# An antibody Fv against a mycobacterial heavy metal transport/detoxification protein

The starting design is an antibody Fv that lies across two helices and an adjoining strand of its target, a heavy metal transport/detoxification protein from Mycobacteriaceae. All structures and effects here are computed, not measured, with each effect resting on a structure prediction model's score for the interface.

Target: MPRPASTRHQQEPEEPTLAPYPRGVYLDVRIPGRGTTESEDGSSVMSTITYAVTGMTCGHCELSVREEVSGVAGVQDVEVSATAGTLIVTSSGPVDDAQILRAVDEAGYSAVRVV

Starting design: VH: EVQLQQSGAELVRPGASVKLSCTTSGFDFLASRIHWVKQRPEQGLEWIGRLLPHNGHPKYDPKFQGKATITVDTSSNTAYLHLSSLTSEDTAVYYCDGRPFGSPIDYWGPGTSVTVSS VL: DIVMTQSPSSLTVTTGEKVTMTCKSSQSLYSESKNKNLLTWYQQKPGQSPKLLIYWASTRASGVPDRFTGSGSGTDFTLSISGVQAEDLAVYYCQNNLPQPLTFGAGTKLELK

Predicted starting complex, target first:
């Protein structure tokens, strides 16, 4: 539920019967309507996002990409494979894709997110 | 042993151009960043820009866009700083700084003095 | 743009004294991936290039005497010299060590009486 949220797009709660709501960046989790009994602690959940990187043909490429992406705020771990053309980013909080793409561009390459 | 060697002092007239060099050894040039830093006696250290030798990719502080051009010769492990349209504001010592990837340790060259005088 | 603010601008001390200088950054320098604060201290003696003194906020570079101590985290950092010696006369600069752009403090000049 909950949402330490922006004040701009609010969904106001109505009576306890049924009210939809929004929120911001630290939002409480507002999860399903279907009567589930428990939820897990998500405070230690790490996110992993994969990107396809083009142009990496050497060992220096991996080092350059790793160096730039490691400097992005929120990034906790970086795995780069020139052979597979992949960049795998692990973070403990939200990381903006645009920051990752810019870091790869600063290293001299191009990336797109892989779903 | 890491070494950065920089070219000799320059005494030049306003409006001229100069090309400064920084030749490195003792670390993997292609797996590094080479930075250029300007120091005037009264203004401390100013970052000019950096070079990625493995692909020749430079980046500049906007203040130096159009003034400075950073290039590389990877066969000689040498980075260059070109300064154009020199004025008295360009009188300074110019340092190169080598930063190997993955290392918190950097290495400074001895600096090149550029004096712009009529 | 990360602004690095050093204080004081100068210090005049007697040999053997302990000195402390500070560096404050406008943004946190903590790197989650390295689990380190990416703050570097340099020593620049007259007529010389900057010399690496402390990296990762608190790790002394090779050959740096134990009297130099770096500390702090996030945005607030301190360089201390216990028992200042004559060879410590220099300007001390802090610098954010994020990949780029590099930004430097204005320096703290250490002088002896």
């Amino acid at each position: 539920m909950p949402r330490p949220a922006s004040t701009r797009h609010q969904q106001e709660p109505e009576e306890p019967t049924l009210a939809p709501y929004p929120r911001g960046v630290y939002l409480d989790v507002r999860i399903p309507g279907r009567g589930t009994t428990e939820s897990e602690d998500g405070s230690s959940v790490m996110s992993t996002i994969t990107y396809a990187v083009t142009g990496m043909t050497c060992g220096h490429c991996e080092l350059s990409v790793r160096e730039e992406v490691s400097g992005v705020a929120g990034v906790q771990d970086v795995e780069v494979s020139a052979t597979a053309g992949t960049l795998i980013v692990t973070s403990s909080g939200p990381v903006d894709d645009a920051q990752i793409l810019r870091a790869v561009d600063e290293a001299g390459y191009s990336a797109v997110r892989v779903v | 042993e890491v070494q950065l060697q920089q070219s000799g002092a320059e005494l030049v007239r306003p409006g001229a151009s100069v090309k400064l060099s920084c030749t490195t050894s003792g670390f993997d040039f292609l797996a590094s960043r080479i930075h250029w830093v300007k120091q005037r006696p009264e203004q401390g250290l100013e970052w000019i820009g950096r070079l990625l030798p493995h692909n020749g990719h430079p980046k500049y502080d906007p203040k130096f866009q159009g003034k400075a051009t950073i290039t590389v010769d990877t066969s000689s492990n040498t980075a260059y700083l070109h300064l154009s349209s020199l004025t008295s504001e360009d009188t300074a010592v110019y340092y190169c700084d080598g930063r190997p990837f993955g290392s918190p340790i950097d290495y400074w060259g001895p600096g090149t003095s550029v004096t712009v005088s009529s | 743009d990360i602004v690095m603010t050093q204080s004081p601008s100068s210090l005049t001390v007697t040999t053997g004294e302990k000195v402390t200088m500070t560096c404050k950054s406008s943004q946190s320098l903590y790197s989650e991936s390295k689990n380190k604060n990416l703050l570097t201290w340099y020593q620049q003696k007259p007529g010389q290039s900057p010399k690496l003194l402390i990296y990762w906020a608190s790790t002394r570079a090779s050959g740096v005497p134990d009297r130099f101590t770096g500390s702090g985290s996030g945005t607030d950092f301190t360089l201390s010299i216990s028992g200042v010696q004559a060879e410590d006369l220099a300007v001390y600069y802090c610098q954010n060590n994020l990949p780029q752009p590099l930004t430097f403090g204005a320096g703290t000049k250490l002088e002896l009486k």

Numbering is sequential along each chain. Binder residues are marked VH or VL, and unmarked residues are the target's.

VH Phe101 rests on Leu63, Ser64 and Glu67, while VH Arg33 forms salt bridges with Glu67 and Glu68. VH Arg50 and VH Lys59 both pair with Glu106, and VH Asp28, VH Leu30 and VH His54 gather around His60. CDR-L1 reaches the stretch from Ser70 to Gln76. Each candidate is built on, and compared with, the incumbent: the best design so far.

## The helical face

What does VH p.Arg33Ser + p.Gly102Tyr with VL p.Glu32Asn + p.Gln100Phe do?

Prediction: The modelled interface deteriorates sharply, and no reliable pose emerges. Serine cannot keep the salt bridges of VH Arg33, and tyrosine may crowd the spot where the VH Gly102 backbone bonds to Glu67. No single mutation can be blamed.

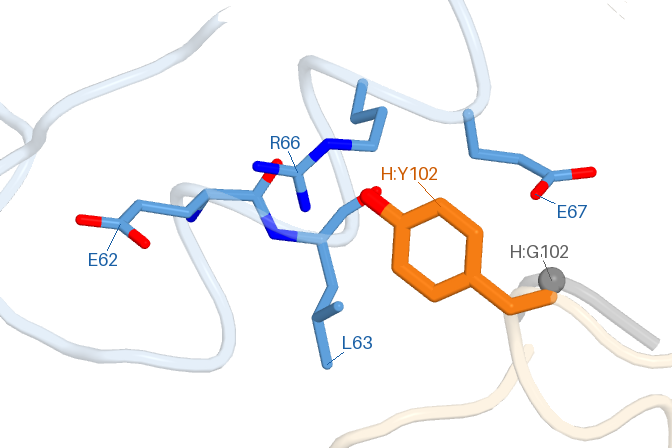
VH p.Gly102Tyr is overlaid on the incumbent's pose near Leu63, Arg66 and Glu67, with the old side chain gray, the new one orange and target residues blue. In every panel, a dashed line is a polar contact in that particular model; the description keeps to bonds found in a majority of the models.

How does VH p.Leu30Phe + p.Arg50Ser with VL p.Ser31Asn + p.Pro99Leu fare?

Prediction: It is inferior by the score, with an uncertain placement. Serine is too short and uncharged to replace VH Arg50, which holds both the carboxylate and backbone of Glu106. The packing of VH Leu30 on His60 and VL Pro99 on Gly71 may also suffer.

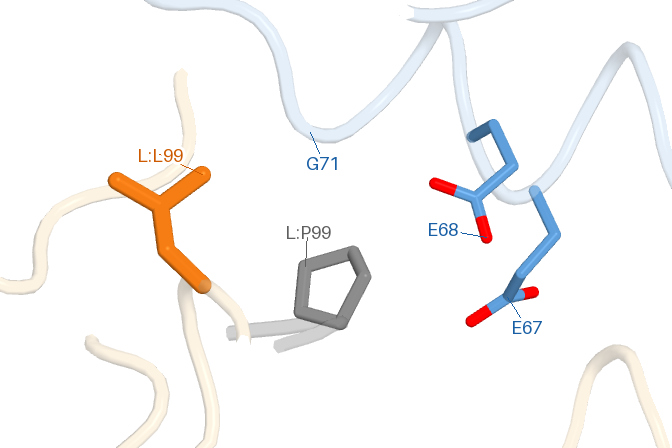
VL p.Pro99Leu is laid onto the incumbent's pose beside Glu67, Glu68 and Gly71.

What about VH p.Arg33Tyr + p.Phe101Lys with VL p.Ser33Gln?

Prediction: This is computed to be highly unfavorable. Without a dependable pose, causes are only inferred: lysine could suit the acidic Glu67, but it lacks the ring VH Phe101 lays across Leu63 and Ser64, and tyrosine removes a neighboring charge.

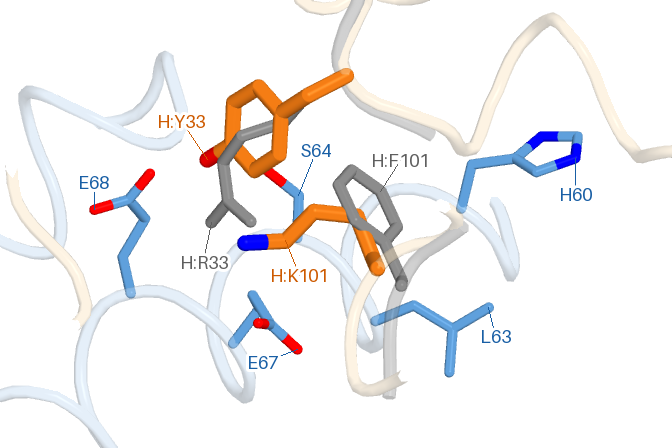
VH p.Phe101Lys + p.Arg33Tyr is superimposed on the incumbent's pose near Leu63, Ser64, Glu67 and Glu68.

What follows from VH p.Asp28Ala + p.Arg50Lys + p.His54Phe?

Prediction: The set is expected to hurt, and the binding mode is unresolved. Alanine cannot repeat the hydrogen bond from VH Asp28 to His60, nor phenylalanine those from VH His54 to Ser64 and Tyr109. Lysine keeps the charge facing Glu106 but offers fewer donors than arginine.

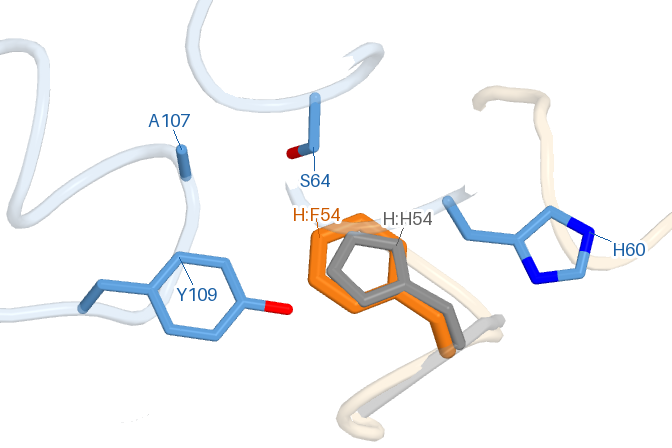
VH p.His54Phe appears on the incumbent's pose among His60, Ser64 and Tyr109.

How does VH p.Ala31Gln + p.Phe101Asn with VL p.Gln100Lys compare?

Prediction: It is far inferior by the score and has no trustworthy pose. VH Ala31 and VL Gln100 only graze the target in the incumbent, so the clearest sacrifice is the broad packing surface of VH Phe101, though its share is unknown.

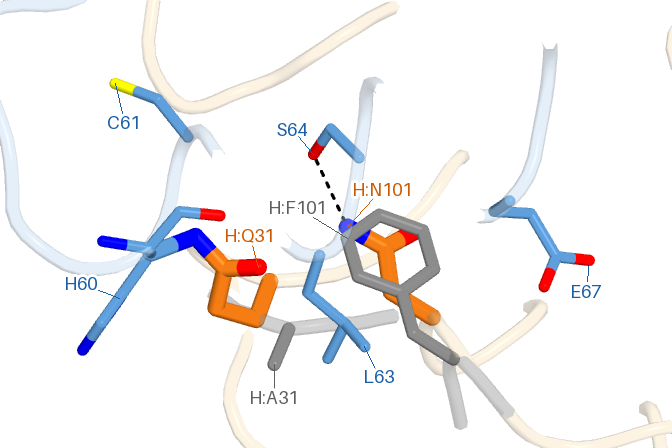
VH p.Phe101Asn + p.Ala31Gln is shown with His60, Leu63, Ser64 and Glu67.

## CDR-L1 and the flanks of the site

What happens with VH p.Asp28Glu + p.Leu52Ala + p.Asn55His and VL p.Ser33Lys?

Prediction: The combination is expected to reduce affinity, and the model cannot place it confidently. It alters both partners of Ala107: VH Leu52, which packs there, and VH Asn55, which bonds to its backbone. A long lysine may also fit poorly where VL Ser33 nestles against Ser70, Val75 and Gln76.

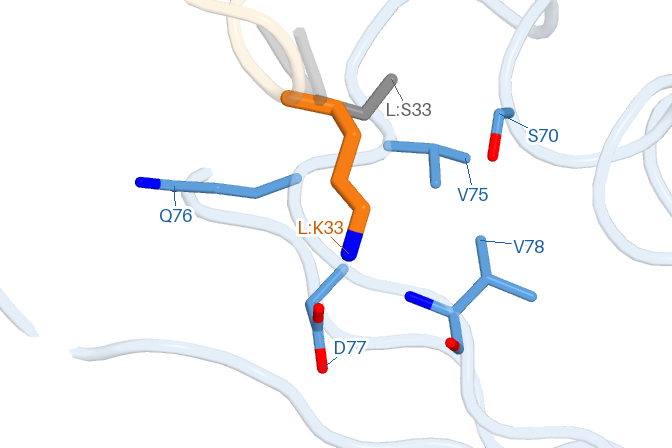
VL p.Ser33Lys is overlaid on the incumbent's pose near Ser70, Val75, Gln76 and Asp77.

What is the effect of VH p.Asp28Met + p.Arg50Lys + p.Lys59Trp with VL p.Glu32Asp?

Prediction: It is expected to hurt badly, leaving no settled pose. Both salt-bridge partners of Glu106 change, one losing its charge entirely. The shorter aspartate may also miss the Gly74 backbone, which VL Glu32 reaches.

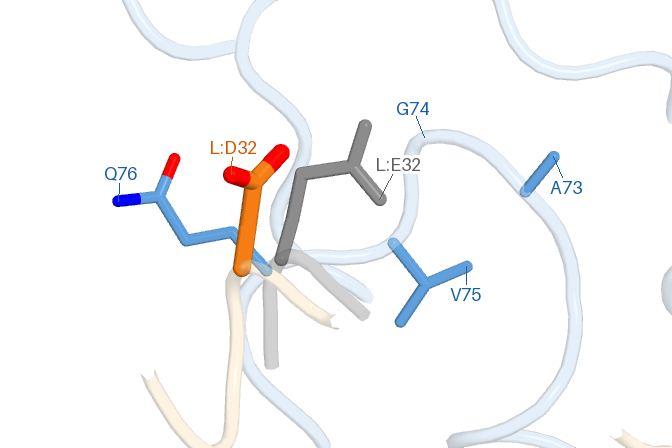
VL p.Glu32Asp is placed on the incumbent's pose beside Ala73, Gly74 and Val75.

Where does VH p.Lys59Arg + p.Phe101Asn with VL p.Ser33Arg rank?

Prediction: It is computed to be unfavorable, with the docking in doubt. Arginine could still pair with Glu106, so the missing ring of VH Phe101 or the added bulk at VL position 33 seems a likelier cause.

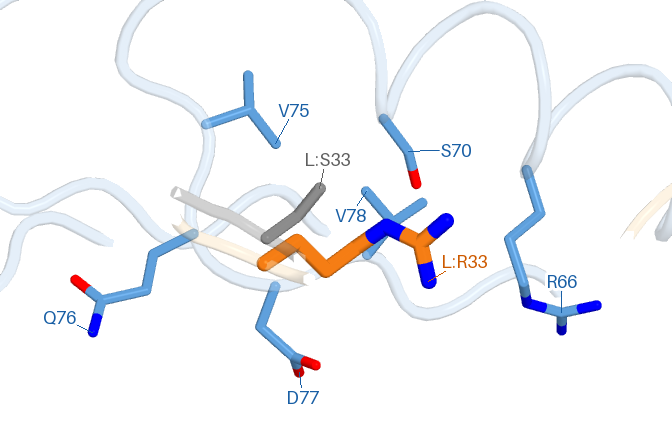
VL p.Ser33Arg is laid onto the incumbent's pose near Ser70, Val75, Asp77 and Val78.

What comes of VH p.Asp28Leu + p.Leu30Gln + p.Asn55His with VL p.Pro99Lys?

Prediction: The modelled interface deteriorates severely and yields no credible pose. Two contacts with His60 swap character, polar for nonpolar and the reverse, while those with Ala107 and Gly71 are also put at risk. The starting design remains the incumbent.

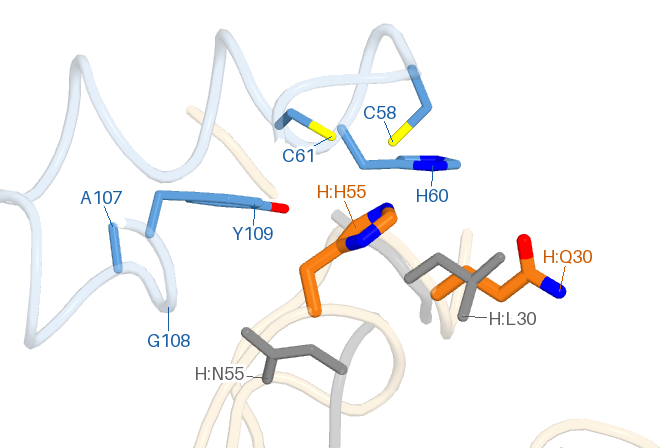
VH p.Asn55His + p.Leu30Gln is superimposed on the incumbent's pose near His60, Ala107 and Tyr109.

What does VH p.Arg99Lys with VL p.Glu32Gly + p.Ser33Val do?

Prediction: The modelled interface improves greatly, and this candidate becomes the incumbent. VL Val33 packs on Ser70, Val75 and Gln76, where serine relied largely on hydrogen bonds. VL Gly32 gives up the bond to Gly74, but its flexibility may let the compact valine settle. The pose shifts, bringing VH His57 against Gly108. VH position 99 has no lasting target contact before or after, so contacts cannot explain any part it plays.

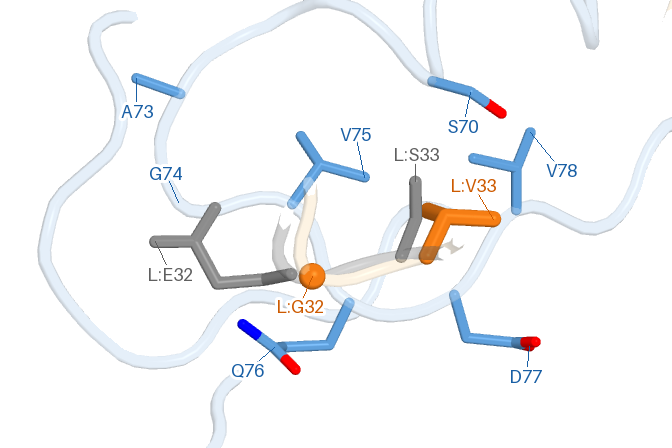
VL p.Ser33Val + p.Glu32Gly is shown with Ser70, Gly74, Val75 and Gln76.

How does VH p.Phe101Ile with VL p.Gly32Ala + p.Val33Leu fare?

Prediction: It is inferior by the score. VL Leu33 extends to Asp77 and Val78, VL Ala32 still only brushes the target, and the shifted pose adds a salt bridge from VL Lys34 to Glu67. However, VH Ile101 misses Ser64, VH Asp28 releases His60, and VH His54 loses its Ser64 packing and Tyr109 bond. Gains at the edge apparently fail to offset a looser hold on the helix.

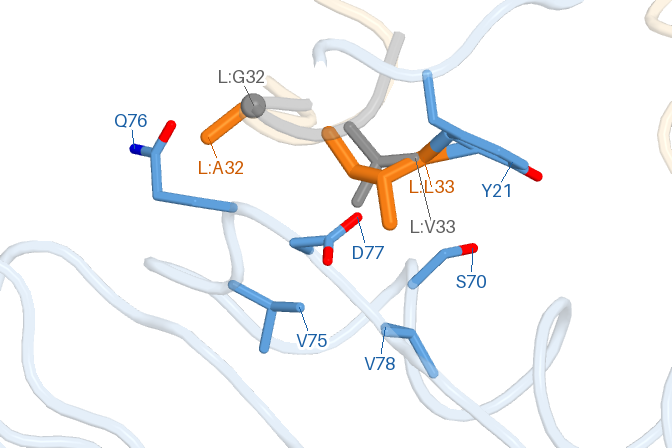
VL p.Val33Leu + p.Gly32Ala is shown beside Ser70, Val75, Gln76, Asp77 and Val78.

## CDR-H3 and the surrounding loops

What about VH p.Asp28Asn + p.Phe101Tyr with VL p.Gly32Asn?

Prediction: This is expected to reduce affinity substantially. VL Asn32 gains a hydrogen bond to Gln76, but VH Asn28 does not hold His60, and VH Tyr101 no longer packs on Glu67. As the binder moves, VH His54 leaves Ser64 and VH Asn55 loses its bond to Ala107. Even these modest chemical changes seem enough, together, to unseat the heavy chain.

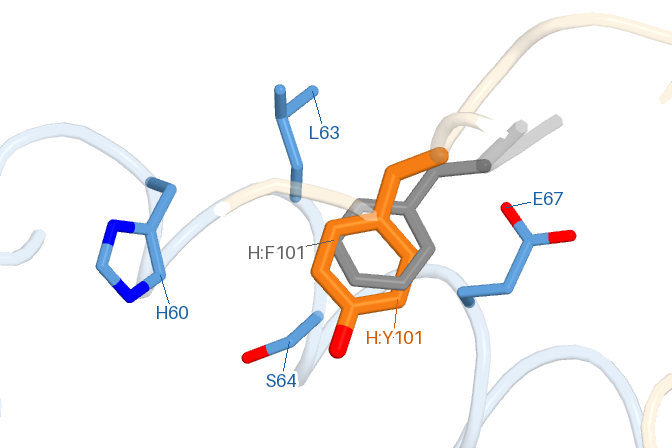
VH p.Phe101Tyr is shown against Leu63, Ser64 and Glu67.

What follows from VH p.Asp28Asn + p.Phe101Arg with VL p.Gly32Leu + p.Pro99Ile?

Prediction: The set is computed to be strongly unfavorable, and no convincing pose is found. Arginine, like lysine earlier, may be a poor substitute for a ring beside Leu63. The candidate also replaces VL Pro99, which in the incumbent rests on Glu67, Glu68 and Gly71.

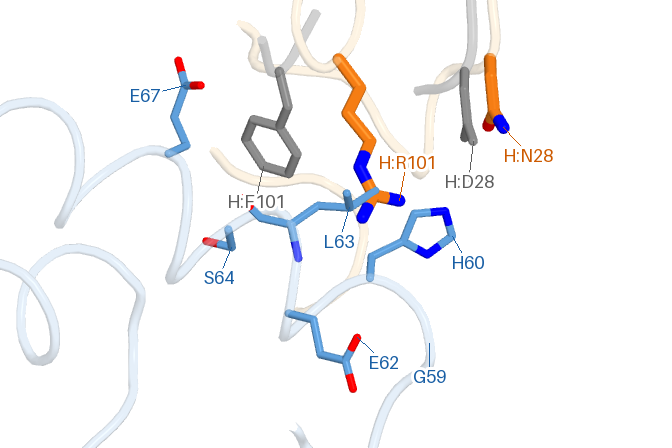
VH p.Phe101Arg + p.Asp28Asn is overlaid on the incumbent's pose near His60, Leu63 and Glu67.

What happens with VH p.His57Phe and VL p.Ser31Arg + p.Pro101Arg?

Prediction: It is expected to help, and all three mutations are carried forward. VH Phe57 covers Glu106 as well as Gly108. VL Ser31 only skimmed Ser70, whereas arginine packs on Gly71 and Ala73 and bonds to the Gly71 backbone. VL position 101 stays without a stable contact. The added reach on both flanks plausibly outweighs what the shifted pose loses: the VH Asp28 bond to His60, and VH His54 packing on Ser64 and Tyr109.

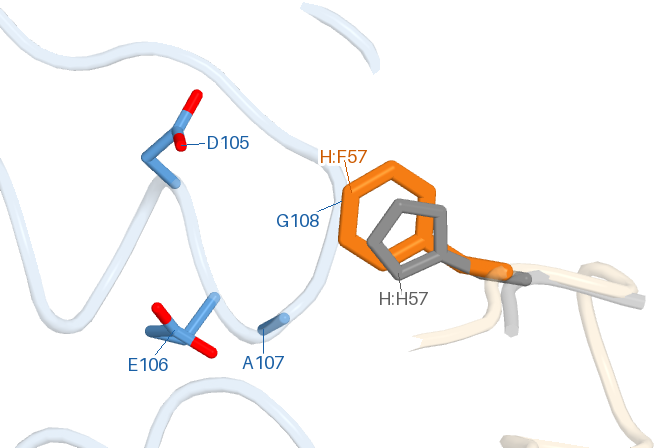
VH p.His57Phe is shown near Glu106, Ala107 and Gly108, with the earlier binder laid onto the new pose.

How does VH p.Arg33Ser + p.Leu52Lys with VL p.Pro99Glu + p.Gln100Ser compare?

Prediction: It is superior by the score and becomes the incumbent. VH Lys52 trades packing on Ala107 for a salt bridge with Glu68 and a hydrogen bond to Ser64, which VH His54 relinquishes. VL Ser100 bonds to Glu68, whose backbone the glutamine held, and packs on Glu106. VH Ser33 and VL Glu99 make no steady contacts, while VL Leu98 moves onto Gly71. VH p.Arg33Ser also appeared in a much poorer candidate; here the new lysine may make it tolerable by supplying the charge for Glu68.

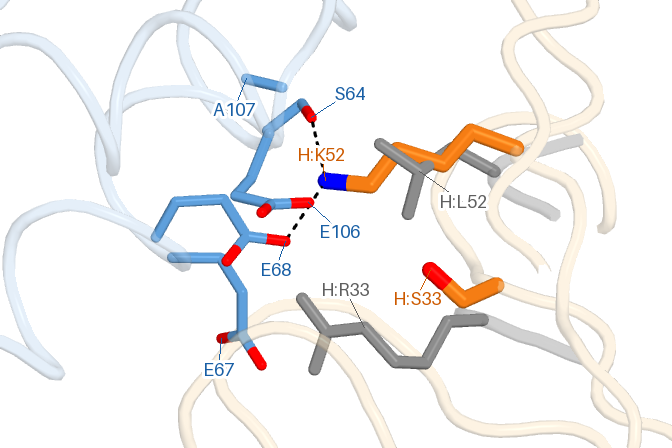
VH p.Leu52Lys + p.Arg33Ser is shown with Ser64, Glu67 and Glu68.

## The whole interface

This last incumbent is the best design overall, far superior to the start by the score and with a confidently predicted interface. In it, VH Asp28 again bonds to His60, and the VL Val33 backbone bonds to Val75 and His9.

Final design: VH: EVQLQQSGAELVRPGASVKLSCTTSGFDFLASSIHWVKQRPEQGLEWIGRLKPHNGFPKYDPKFQGKATITVDTSSNTAYLHLSSLTSEDTAVYYCDGKPFGSPIDYWGPGTSVTVSS VL: DIVMTQSPSSLTVTTGEKVTMTCKSSQSLYRGVKNKNLLTWYQQKPGQSPKLLIYWASTRASGVPDRFTGSGSGTDFTLSISGVQAEDLAVYYCQNNLESRLTFGAGTKLELK

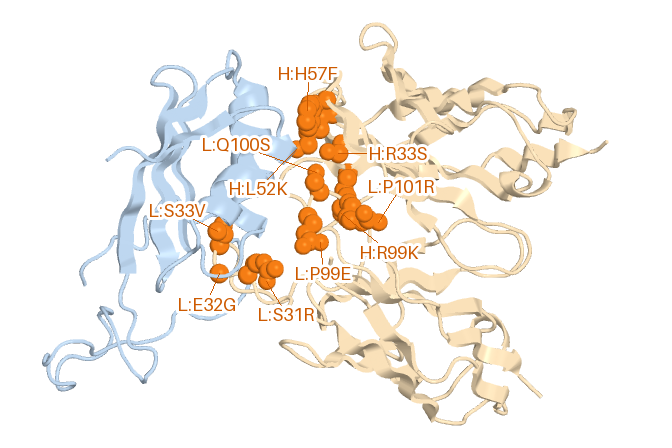
The final complex shows the target in pale blue, the binder in pale orange and side chains that differ from the start as orange spheres.

Because mutations always come in groups, preferences at single positions are inferences. The predictions favor positive charges facing the target's acids: VH Arg50 and VH Lys59 at Glu106, and a partner for Glu68, best supplied here by VH Lys52. They favor VH Phe101 across Leu63, Ser64 and Glu67, beside the small VH Gly102. Around His60 and Tyr109, they retain the packing of VH Leu30 and the hydrogen-bonding VH Asp28, VH His54 and VH Asn55.

At the flanks, the predictions favor an aromatic VH Phe57 over Gly108, a long donor in VL Arg31 at Gly71, and a flexible VL Gly32 next to the compact, nonpolar VL Val33. They argue against replacing VH Phe101 or VH Asp28, changing the partners of Glu106, or putting long polar side chains at VL position 33, since every candidate that does so scores below its incumbent.